# A Nanobody Against a VapC-Family Toxin: Side Chains at the Interface

Target, a type II toxin-antitoxin system VapC family toxin from Ferrovibrio sp., possibly one domain of it: MLPDFVLDASVAVAWCFGDERNQVLDNLEATLSERTAWVPVHWHGEVLNALYMTERRGRLDPARWPLLLKQLARYPLADDDGLPAMTSRAALDLARQYRLTVYDAAYLELALRRGLPLASLDNALVAAARAAGVETLL

Binder, a nanobody (VHH), as it stands at the start: QVQLQESGGGLVQPGGSLRLSCAASGSISSILNVGWYRQAPGKQREPVAISTKTGLKLYAEPVKGRFTISRDNAQNKVYLQMNSLKPEDTAVYYCWLKLRGLSYPSWGQGTQVTVSS

Structure prediction before any mutation:
Amino acid sequence: MLPDFVLDASVAVAWCFGDERNQVLDNLEATLSERTAWVPVHWHGEVLNALYMTERRGRLDPARWPLLLKQLARYPLADDDGLPAMTSRAALDLARQYRLTVYDAAYLELALRRGLPLASLDNALVAAARAAGVETLL
Amino acid sequence: QVQLQESGGGLVQPGGSLRLSCAASGSISSILNVGWYRQAPGKQREPVAISTKTGLKLYAEPVKGRFTISRDNAQNKVYLQMNSLKPEDTAVYYCWLKLRGLSYPSWGQGTQVTVSS
């Protein structure tokens, strides 16, 4: 049985573009039929903002939005239900220790608190996760 | 398989101290993260303290400054030093370990801590 995992926005964004996919990313997406992806509260805005910035740069056809939103809505996500004050303090400590933004540290905090591996294409976050003892899928 | 056994719980007066111990046995691979959770009657299990692989210690706000997590990798033991105990700390305390290559953390059976006059 495959464990759940923490999903960084970078991976979800990559799933939206065929030219950013590879076999590792495709295999991970396929496993979502058997596992749940956990995300911090800000993940949804982060994904939408990244896609919108791609549109602003002329690299995403606006006509694709209905299909992209449908695709994103079908992923089996679990939104983090942790206490905001406790999560914010731990995220700040992690950001300082591993030289991350607080947004990235929230992914690491969630993975540590739930004992889950992390999927991310962000090299700094992956390096921090490995240093902290969070296994990485990518 | 890994087995975890907590000890050191008991009844203590407010302001007192306890030291919880967690012994791991069985097929123990590389220990990545260790932690303590607690569950009070009628409530959900909540995190208390986590130690990362590099030794960064994260604490829940109600216990920060009063509780200290530590580990002895040579003996495969994890500790929770609990000072200035309050009635609100009354709960069953569970240790857990995240081991390399296992799908989920391994959990102990729990030890009762009761803080009352």
């Amino acid at each position: 049985m495959l464990p759940d995992f923490v999903l960084d926005a970078s991976v979800a964004v990559a799933w939206c573009f065929g030219d950013e996919r590879n076999q590792v990313l495709d295999n991970l997406e396929a496993t979502l039929s058997e596992r749940t992806a956990w995300v911090p509260v800000h993940w949804h805005g982060e994904v939408l903002n990244a896609l919108y910035m791609t549109e602003r740069r002329g690299r995403l056809d606006p006509a694709r939005w209905p299909l992209l939103l449908k695709q994103l809505a079908r992923y089996p996500l679990a939104d983090d239900d942790g206490l905001p004050a406790m999560t914010s303090r731990a995220a700040l400590d992690l950001a300082r220790q591993y030289r991350l933004t607080v947004y990235d540290a929230a992914y690491l905090e969630l993975a540590l608190r739930r004992g889950l591996p992390l999927a991310s294409l962000d090299n700094a976050l992956v390096a921090a996760a490995r240093a902290a003892g969070v296994e990485t899928l990518l | 398989q890994v087995q975890l056994q907590e000890s050191g719980g008991g009844l203590v007066q407010p302001g007192g101290s306890l030291r919880l111990s967690c012994a791991a046995s069985g097929s123990i691979s590389s220990i990545l993260n260790v932690g303590w959770y607690r569950q009070a009657p009628g409530k959900q299990r909540e995190p208390v303290a986590i130690s990362t692989k590099t030794g960064l210690k994260l604490y829940a706000e109600p216990v920060k400054g009063r509780f200290t997590i530590s580990r002895d990798n040579a003996q495969n033991k994890v500790y929770l030093q609990m000072n200035s105990l309050k009635p609100e700390d009354t709960a069953v305390y569970y240790c857990w370990l995240k081991l390399r290559g296992l799908s989920y953390p391994s959990w102990g059976q729990g030890t009762q801590v009761t803080v009352s006059s």

Both chains are numbered sequentially from their first residue. Everything here, structure and outcome alike, is computed rather than measured, so experiments could tell a different story.

The modelled site on the target joins several helical stretches to two loops. One helix offers M86, R89, A90, D93, L94, Q97 and Y98, a mixture of greasy and charged side chains. Beside it lie L112 and R113, the loop G115 to P117, the N-terminal residues P3 and D4, and the stretch from R130 to E135.

The binder meets the helix mainly with CDR2. There L56 and L58 cover L94, while T52 and T54 hydrogen-bond to Y98. CDR3 reaches the loops: Y104 lies against P3 and L116, and G101 bonds to E135 through its backbone. In CDR1, L32 and N33 meet G133. Framework residues E61 and K64 form salt bridges with R89 and D93, and K98 in CDR3 forms one with E135.

Each mutant below is compared with the parent, the best design so far. The starting design is the first parent.

## 1. S103M/P105Y

The double mutant S103M/P105Y is predicted to destabilize the complex severely, and the parent stays. In the parent, both residues belong to CDR3: S103 touches the target's P3, and P105 rests on G115. With the swaps, the model no longer places the binder reliably, so no new contacts can be read. Both new side chains are larger, and the added bulk may not fit against this loop. Which swap does the harm is unresolved.

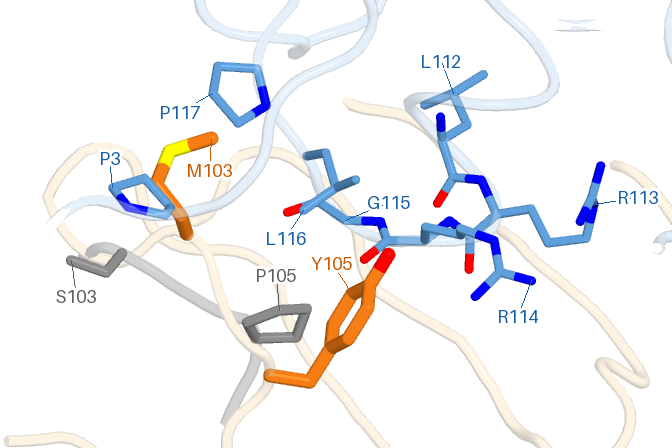
S103M/P105Y laid onto the parent's pose, with the old side chains in gray, the new ones in orange and target residues, including P3, G115 and L116, in blue. Only one of the repeated predictions is pictured each time, with dashes for its possible hydrogen bonds; the discussion ignores those that don't recur across predictions.

## 2. G101N/S103I

Swapping G101 to N and S103 to I is also predicted to destabilize the complex by a wide margin, so the parent is kept. G101 uses its backbone to hydrogen-bond with the target's E135, and S103 touches P3. Neither contact can be traced in the mutant, whose binding pose is uncertain. Both swaps add size to compact positions, which may disturb the fit of CDR3, but the pair cannot apportion the blame.

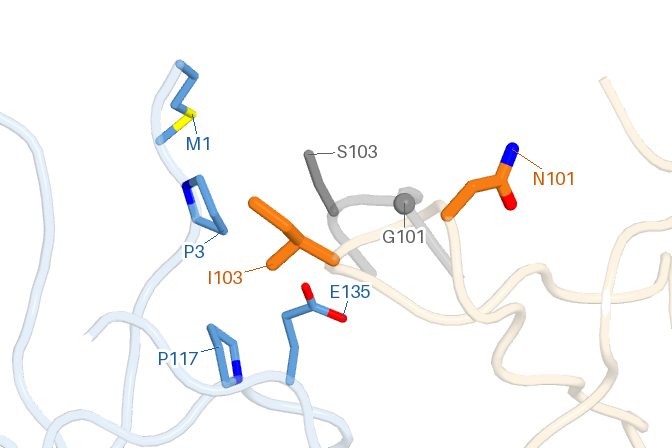
G101N/S103I beside the target's P3, P117 and E135.

## 3. T52E/T54V

In CDR2, the mutant T52E/T54V is predicted to destabilize the complex strongly; the parent is retained. Both threonines hydrogen-bond to the target's Y98, and T52 also packs against L112. The modelled interface loses its definition after the swaps. V54 has no polar group with which to replace its bond to Y98, while E52 brings a charge next to greasy L112. Either change could plausibly hurt, and the two are not separated.

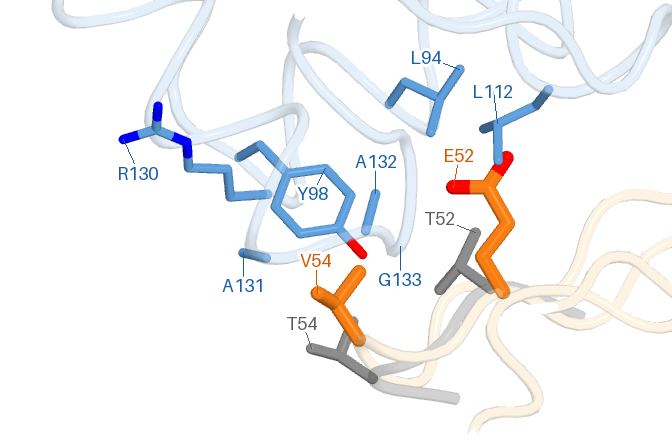
T52E/T54V laid onto the parent's pose, near the target's Y98, L112 and A131.

## 4. T52I/L56H

The mutant T52I/L56H carries a large predicted destabilization, and the parent remains in place. T52 bonds to Y98 and packs on L112, while L56 lies over the target's L94 and Q97. No dependable pose emerges for the mutant. I52 cannot form a side-chain hydrogen bond, and H56 is more polar than the leucine it replaces, so each swap trades away something the site appears to use. Their separate effects stay unknown.

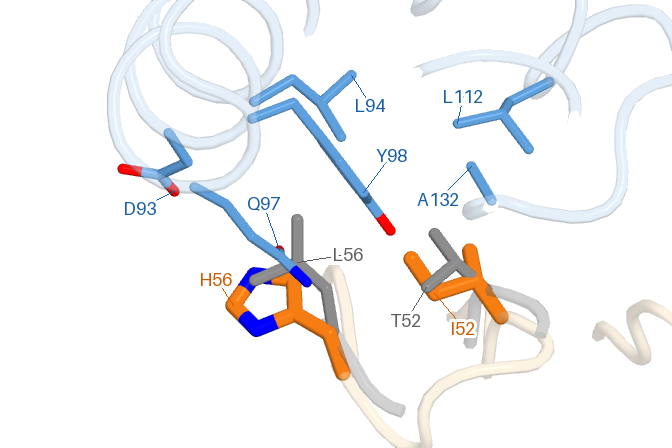
T52I/L56H facing the target's L94, Q97, Y98 and L112.

## 5. L56H/S103V

L56H returns, now joined by S103V, and the pair is predicted to destabilize the complex greatly. The parent is unchanged. L56 covers L94 and Q97 on the target's helix; S103 touches P3 at the far loop. The model cannot settle the mutant's position. A polar ring over L94 is a reasonable suspect, but V103 is also bulkier than serine, and this pair does not isolate either swap.

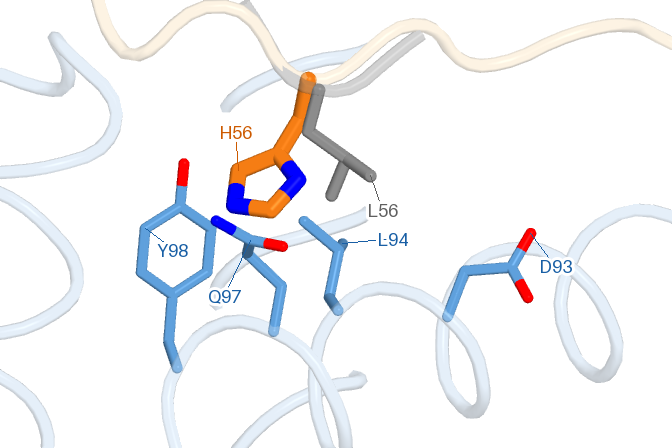
L56H laid onto the parent's pose, close to the target's D93, L94, Q97 and Y98.

## 6. I50V/Y104K

The mutant I50V/Y104K is predicted to destabilize the complex heavily, leaving the parent as it was. I50 packs on the target's R113. Y104 lies against P3 and L116, and its side chain hydrogen-bonds to the backbone of D4. The pose becomes unreliable with both swaps present. I50V is a modest trim, whereas Y104K replaces an aromatic ring with a flexible charged chain. The second looks the likelier cause, though the pair does not prove it.

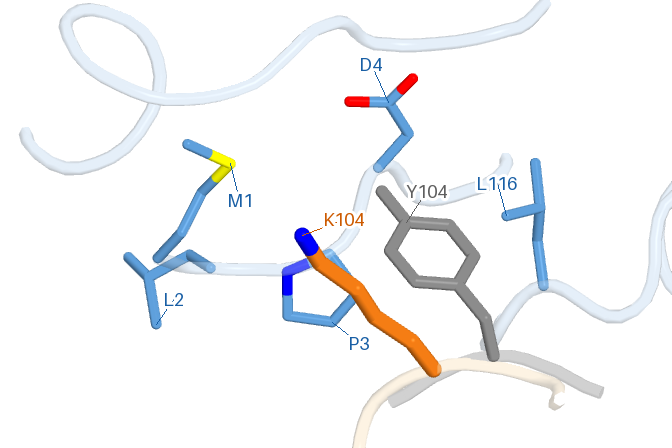
Y104K beside the target's P3, D4 and L116.

## 7. L32I/L102A

For L32I/L102A the prediction is again a strongly destabilized complex, and the parent carries on. L32, in CDR1, packs on the target's G133 and E135. L102, in CDR3, makes only marginal contact with E135. The mutant has no trustworthy pose to compare. Both swaps keep the side chain nonpolar, and neither original residue has extensive contacts, so the interface offers no clear explanation for so large a loss.

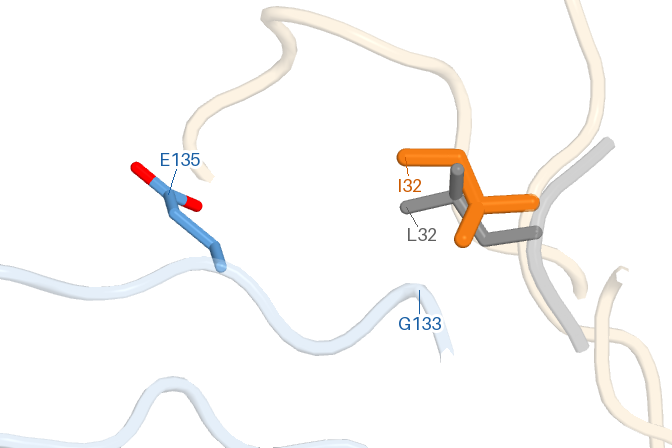
L32I next to the target's G133 and E135.

## 8. N33R/S103D

N33R/S103D is predicted to be far more weakly bound than the parent, which therefore stays. The side chain of N33 hydrogen-bonds to the backbone of the target's G133, and S103 sits by P3. Once both are swapped, the modelled arrangement cannot be trusted. Each swap puts a charge where a small, neutral polar residue had been, and R33 is much longer as well. That may upset two snug contacts, but their shares are not resolved.

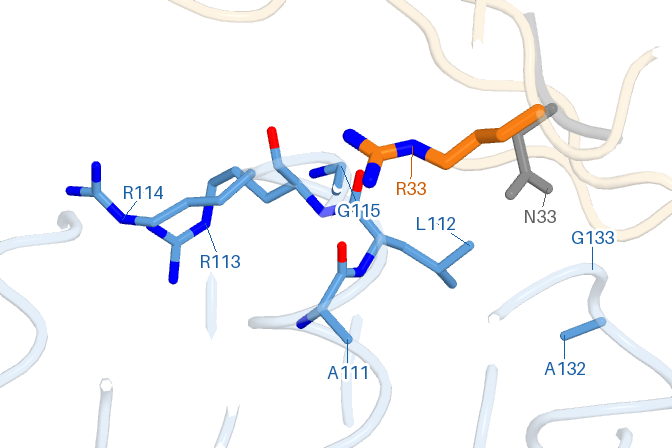
N33R laid onto the parent's pose, around the target's L112, R113, A132 and G133.

## 9. G101A/Y104T

Pairing G101A with Y104T is predicted to destabilize the complex severely, and the parent is not replaced. G101 supplies a backbone hydrogen bond to the target's E135; Y104 covers P3 and L116 and bonds to the backbone of D4. In the mutant, the model gives no firm placement. T104 keeps a hydroxyl but lacks the aromatic ring, so it offers much less surface to P3 and L116. A101 adds only a methyl group, yet its part in the loss cannot be excluded.

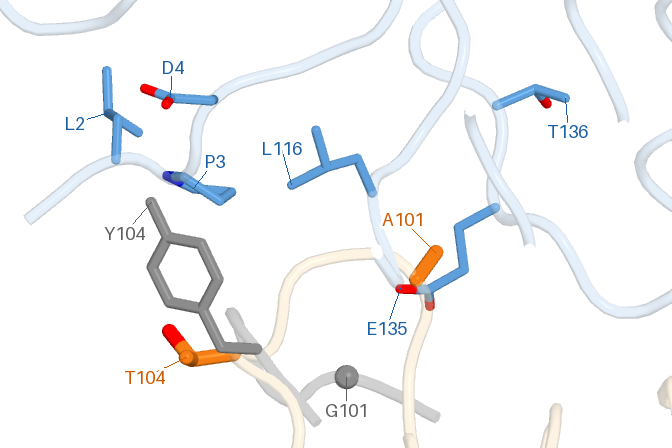
G101A/Y104T laid onto the parent's pose, near the target's P3, D4, L116 and E135.

## 10. L102H

The single swap L102H leaves predicted stability essentially unchanged, and the parent is kept. Leucine and histidine alike make only slight contact with the target's E135, consistent with a position that tolerates different chemistry. Elsewhere, Y104 loses its hydrogen bond to the backbone of D4 and its packing on L116. Why losing those contacts carries no visible penalty is not clear from the model.

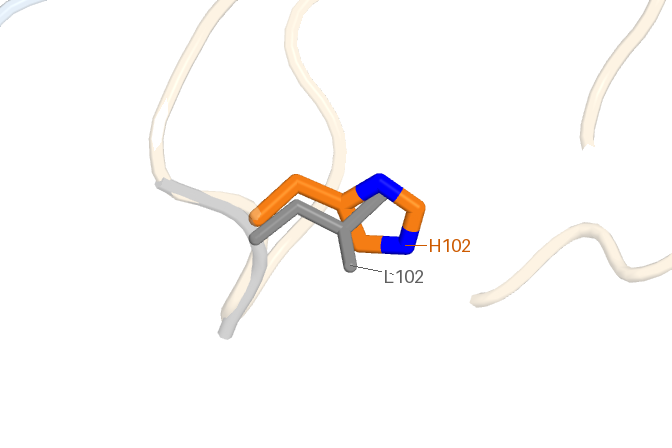
L102H in CDR3, with no target residue near enough to be drawn.

## 11. L58E

L58E, another single swap, is predicted to destabilize the complex drastically, so the parent holds. L58 sits in CDR2 and packs on the target's A90 and L94. With glutamate there, the pose is no longer dependable. The likely reason is polarity: a charged side chain is poorly suited to a spot lined by alanine and leucine. Since nothing else changes, the loss belongs to this swap.

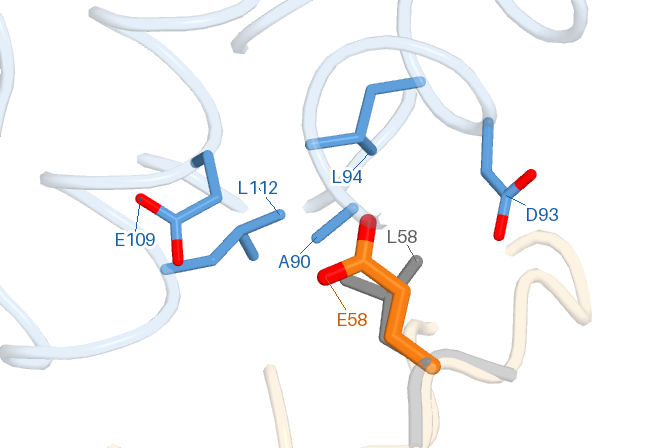
L58E laid onto the parent's pose, against the target's A90, D93 and L94.

## 12. L56F

L56F is predicted to stabilize the complex, a plain gain, and becomes the new parent. L56 packs on the target's L94 and Q97; F56 keeps both and adds D93. The larger aromatic side chain probably covers more of the helix while staying nonpolar over L94. The gain comes even though Y104 loses its bond to the backbone of D4 and its contact with L116.

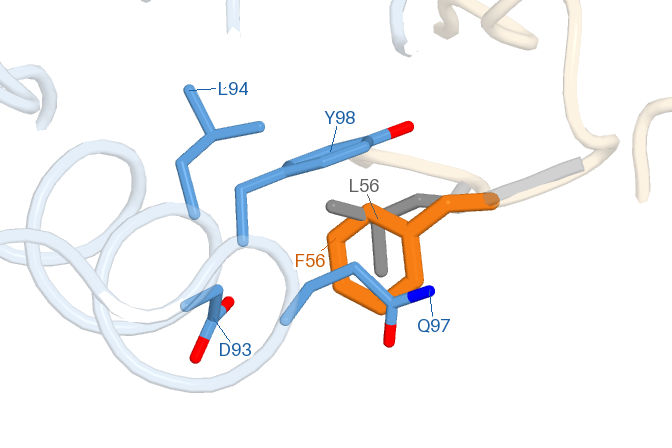
L56F over the target's D93, L94, Q97 and Y98.

## 13. G101Y

Built on the F56 parent, G101Y is predicted to destabilize the complex to a large degree and is not carried forward. In the parent, the backbone of G101 hydrogen-bonds to the target's E135. The mutant yields no reliable pose. Tyrosine brings a large side chain to a position that had none, and its bulk may prevent CDR3 from approaching as before. Here the swap stands alone, so the loss is its own.

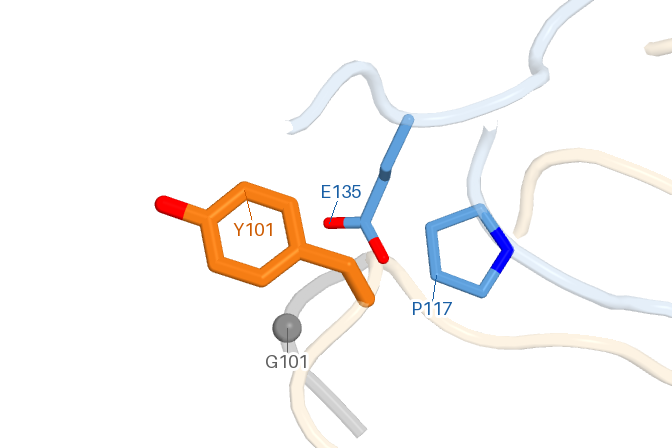
G101Y laid onto the parent's pose, by the target's P117 and E135.

## 14. N33Q/T54S

N33Q/T54S is predicted to destabilize the complex, though the pose remains readable; the parent stays. Q33 retains the side-chain bond to the backbone of the target's G133 and adds packing on L112. S54 still hydrogen-bonds to Y98. Away from the swaps, P62 gains contact with M86, but K53 loses its bond to the backbone of R130, and G101 loses its backbone bond to E135. Those two losses may outweigh the gains. The pair does not show which swap causes them.

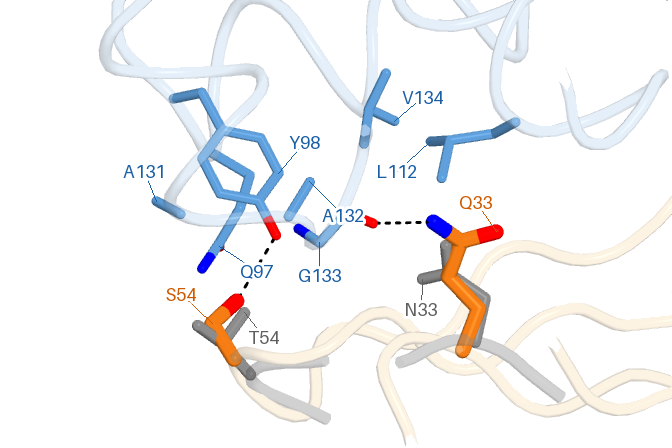
N33Q/T54S near the target's Y98, L112, A131 and G133.

## 15. F56V

With F56V, predicted stability holds roughly level, and the parent is retained. F56 packs on the target's D93, L94 and Q97. V56 is smaller and touches Q97 and Y98 instead, while nearby A60 picks up contact with M86. That new contact may offset some of the surface lost with the ring. Both residues are nonpolar, a property this position seems to accept in more than one size.

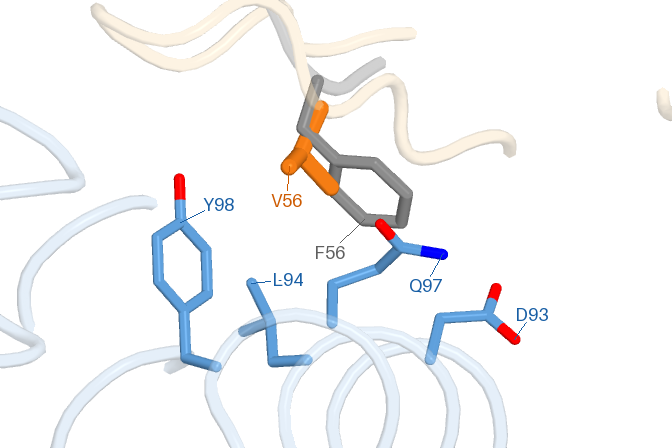
F56V beside the target's D93, L94, Q97 and Y98.

## 16. Y104S

Y104S is predicted to destabilize the complex severely, and the parent survives unchanged. In this parent, Y104 packs on the target's P3 alone, without the bond to D4 seen in the starting design. Even so, replacing it leaves the model without a confident arrangement. Serine is small and has no aromatic ring, so it probably cannot cover P3 as tyrosine does. This single swap ties the loss directly to position 104.

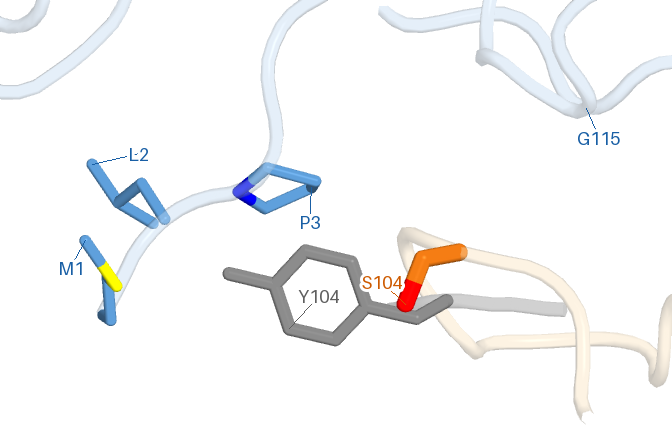
Y104S laid onto the parent's pose, close to the target's L2, P3 and G115.

## 17. S103G

S103G is predicted to stabilize the complex, again a plain gain, and it becomes the new parent. S103 packs on the target's P3, whereas G103 only grazes P3, G115 and P117. The notable change is next door: Y104 regains its side-chain bond to the backbone of D4 and its packing on L116. Removing the serine side chain may give CDR3 the freedom to seat that tyrosine better.

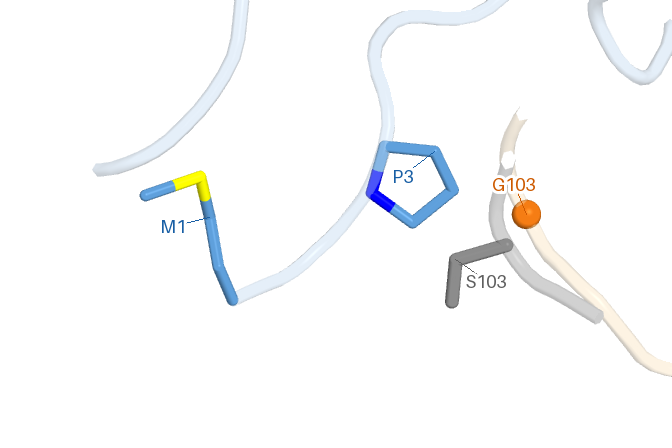
S103G near the target's M1 and P3.

## 18. T54D/L102A

The mutant T54D/L102A is predicted to stabilize the complex by a large margin and becomes the new parent. T54 hydrogen-bonds to the target's Y98; D54 keeps that bond and also packs on Y98 and A131. Residue 102 makes only slight contact with E135 before and after its swap. K98 gains a side-chain bond to the backbone of G115 while keeping its salt bridge with E135. The broader contact of D54 is a plausible source of the gain, but the swaps arrive together, and L102A may contribute.

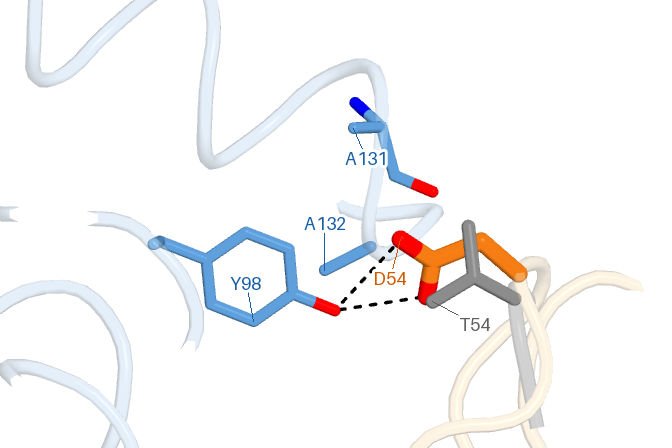
T54D beside the target's Y98, A131 and A132.

## The resulting design

The last parent is the best design overall. It carries T54D, L56F, L102A and S103G, and is predicted to bind far more strongly than the starting design, through a confidently modelled interface.

Final binder: QVQLQESGGGLVQPGGSLRLSCAASGSISSILNVGWYRQAPGKQREPVAISTKDGFKLYAEPVKGRFTISRDNAQNKVYLQMNSLKPEDTAVYYCWLKLRGAGYPSWGQGTQVTVSS

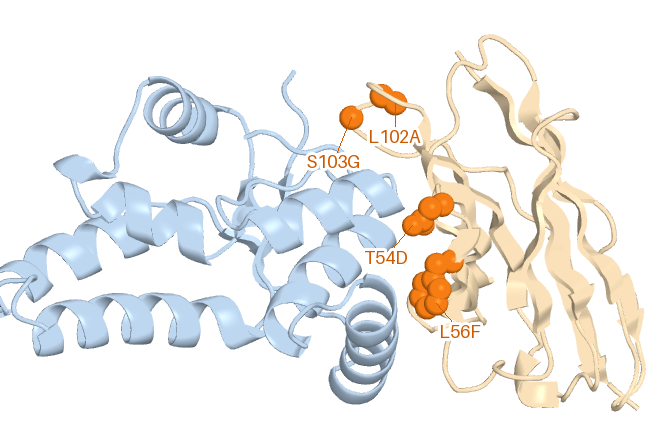
The whole final complex, with the target in pale blue, the binder in pale orange and the side chains that differ from the start as orange spheres.

## What this target wants from a binder

The predictions favor a nonpolar CDR2 surface over the helix around L94. Position 58 should stay greasy, since glutamate alone is ruinous there. Position 56 also suits nonpolar side chains: phenylalanine improves on leucine, and valine roughly matches phenylalanine. Histidine at 56 appears only in failing pairs, so it is a doubtful choice rather than a proven fault.

Near Y98, the favored residues can hydrogen-bond. Threonine serves at 52, where glutamate and isoleucine each occur in a failing pair. At 54, aspartate belongs to the most successful pair; serine keeps the bond but sits in a weaker mutant, and valine, which cannot make it, sits in a failing one.

At the loop end, Y104 is the residue to protect. Serine fails there on its own, and lysine and threonine fail in company, which together favor an aromatic side chain against P3 and L116. Its bond to the backbone of D4 comes and goes among the models, so it looks helpful rather than essential.

Its neighbors in CDR3 should stay small. Glycine is favored at 101, beside E135: tyrosine alone is severely harmful, and asparagine and alanine occur in failing pairs. Glycine is also favored at 103, where every larger replacement tried belongs to a failing pair. Position 102 is more forgiving. Histidine is neutral there, and alanine appears in both a failing pair and the most successful one.

In CDR1, N33 is best kept for its bond to the backbone of G133, although glutamine and arginine were tried only alongside other swaps. The evidence on 32, 50 and 105 likewise comes only from pairs. The salt bridges of E61 with R89, K64 with D93 and K98 with E135 persist in the final model. None was tested by a swap, but opposite charges are a sensible match, and the cautious course is to leave them intact.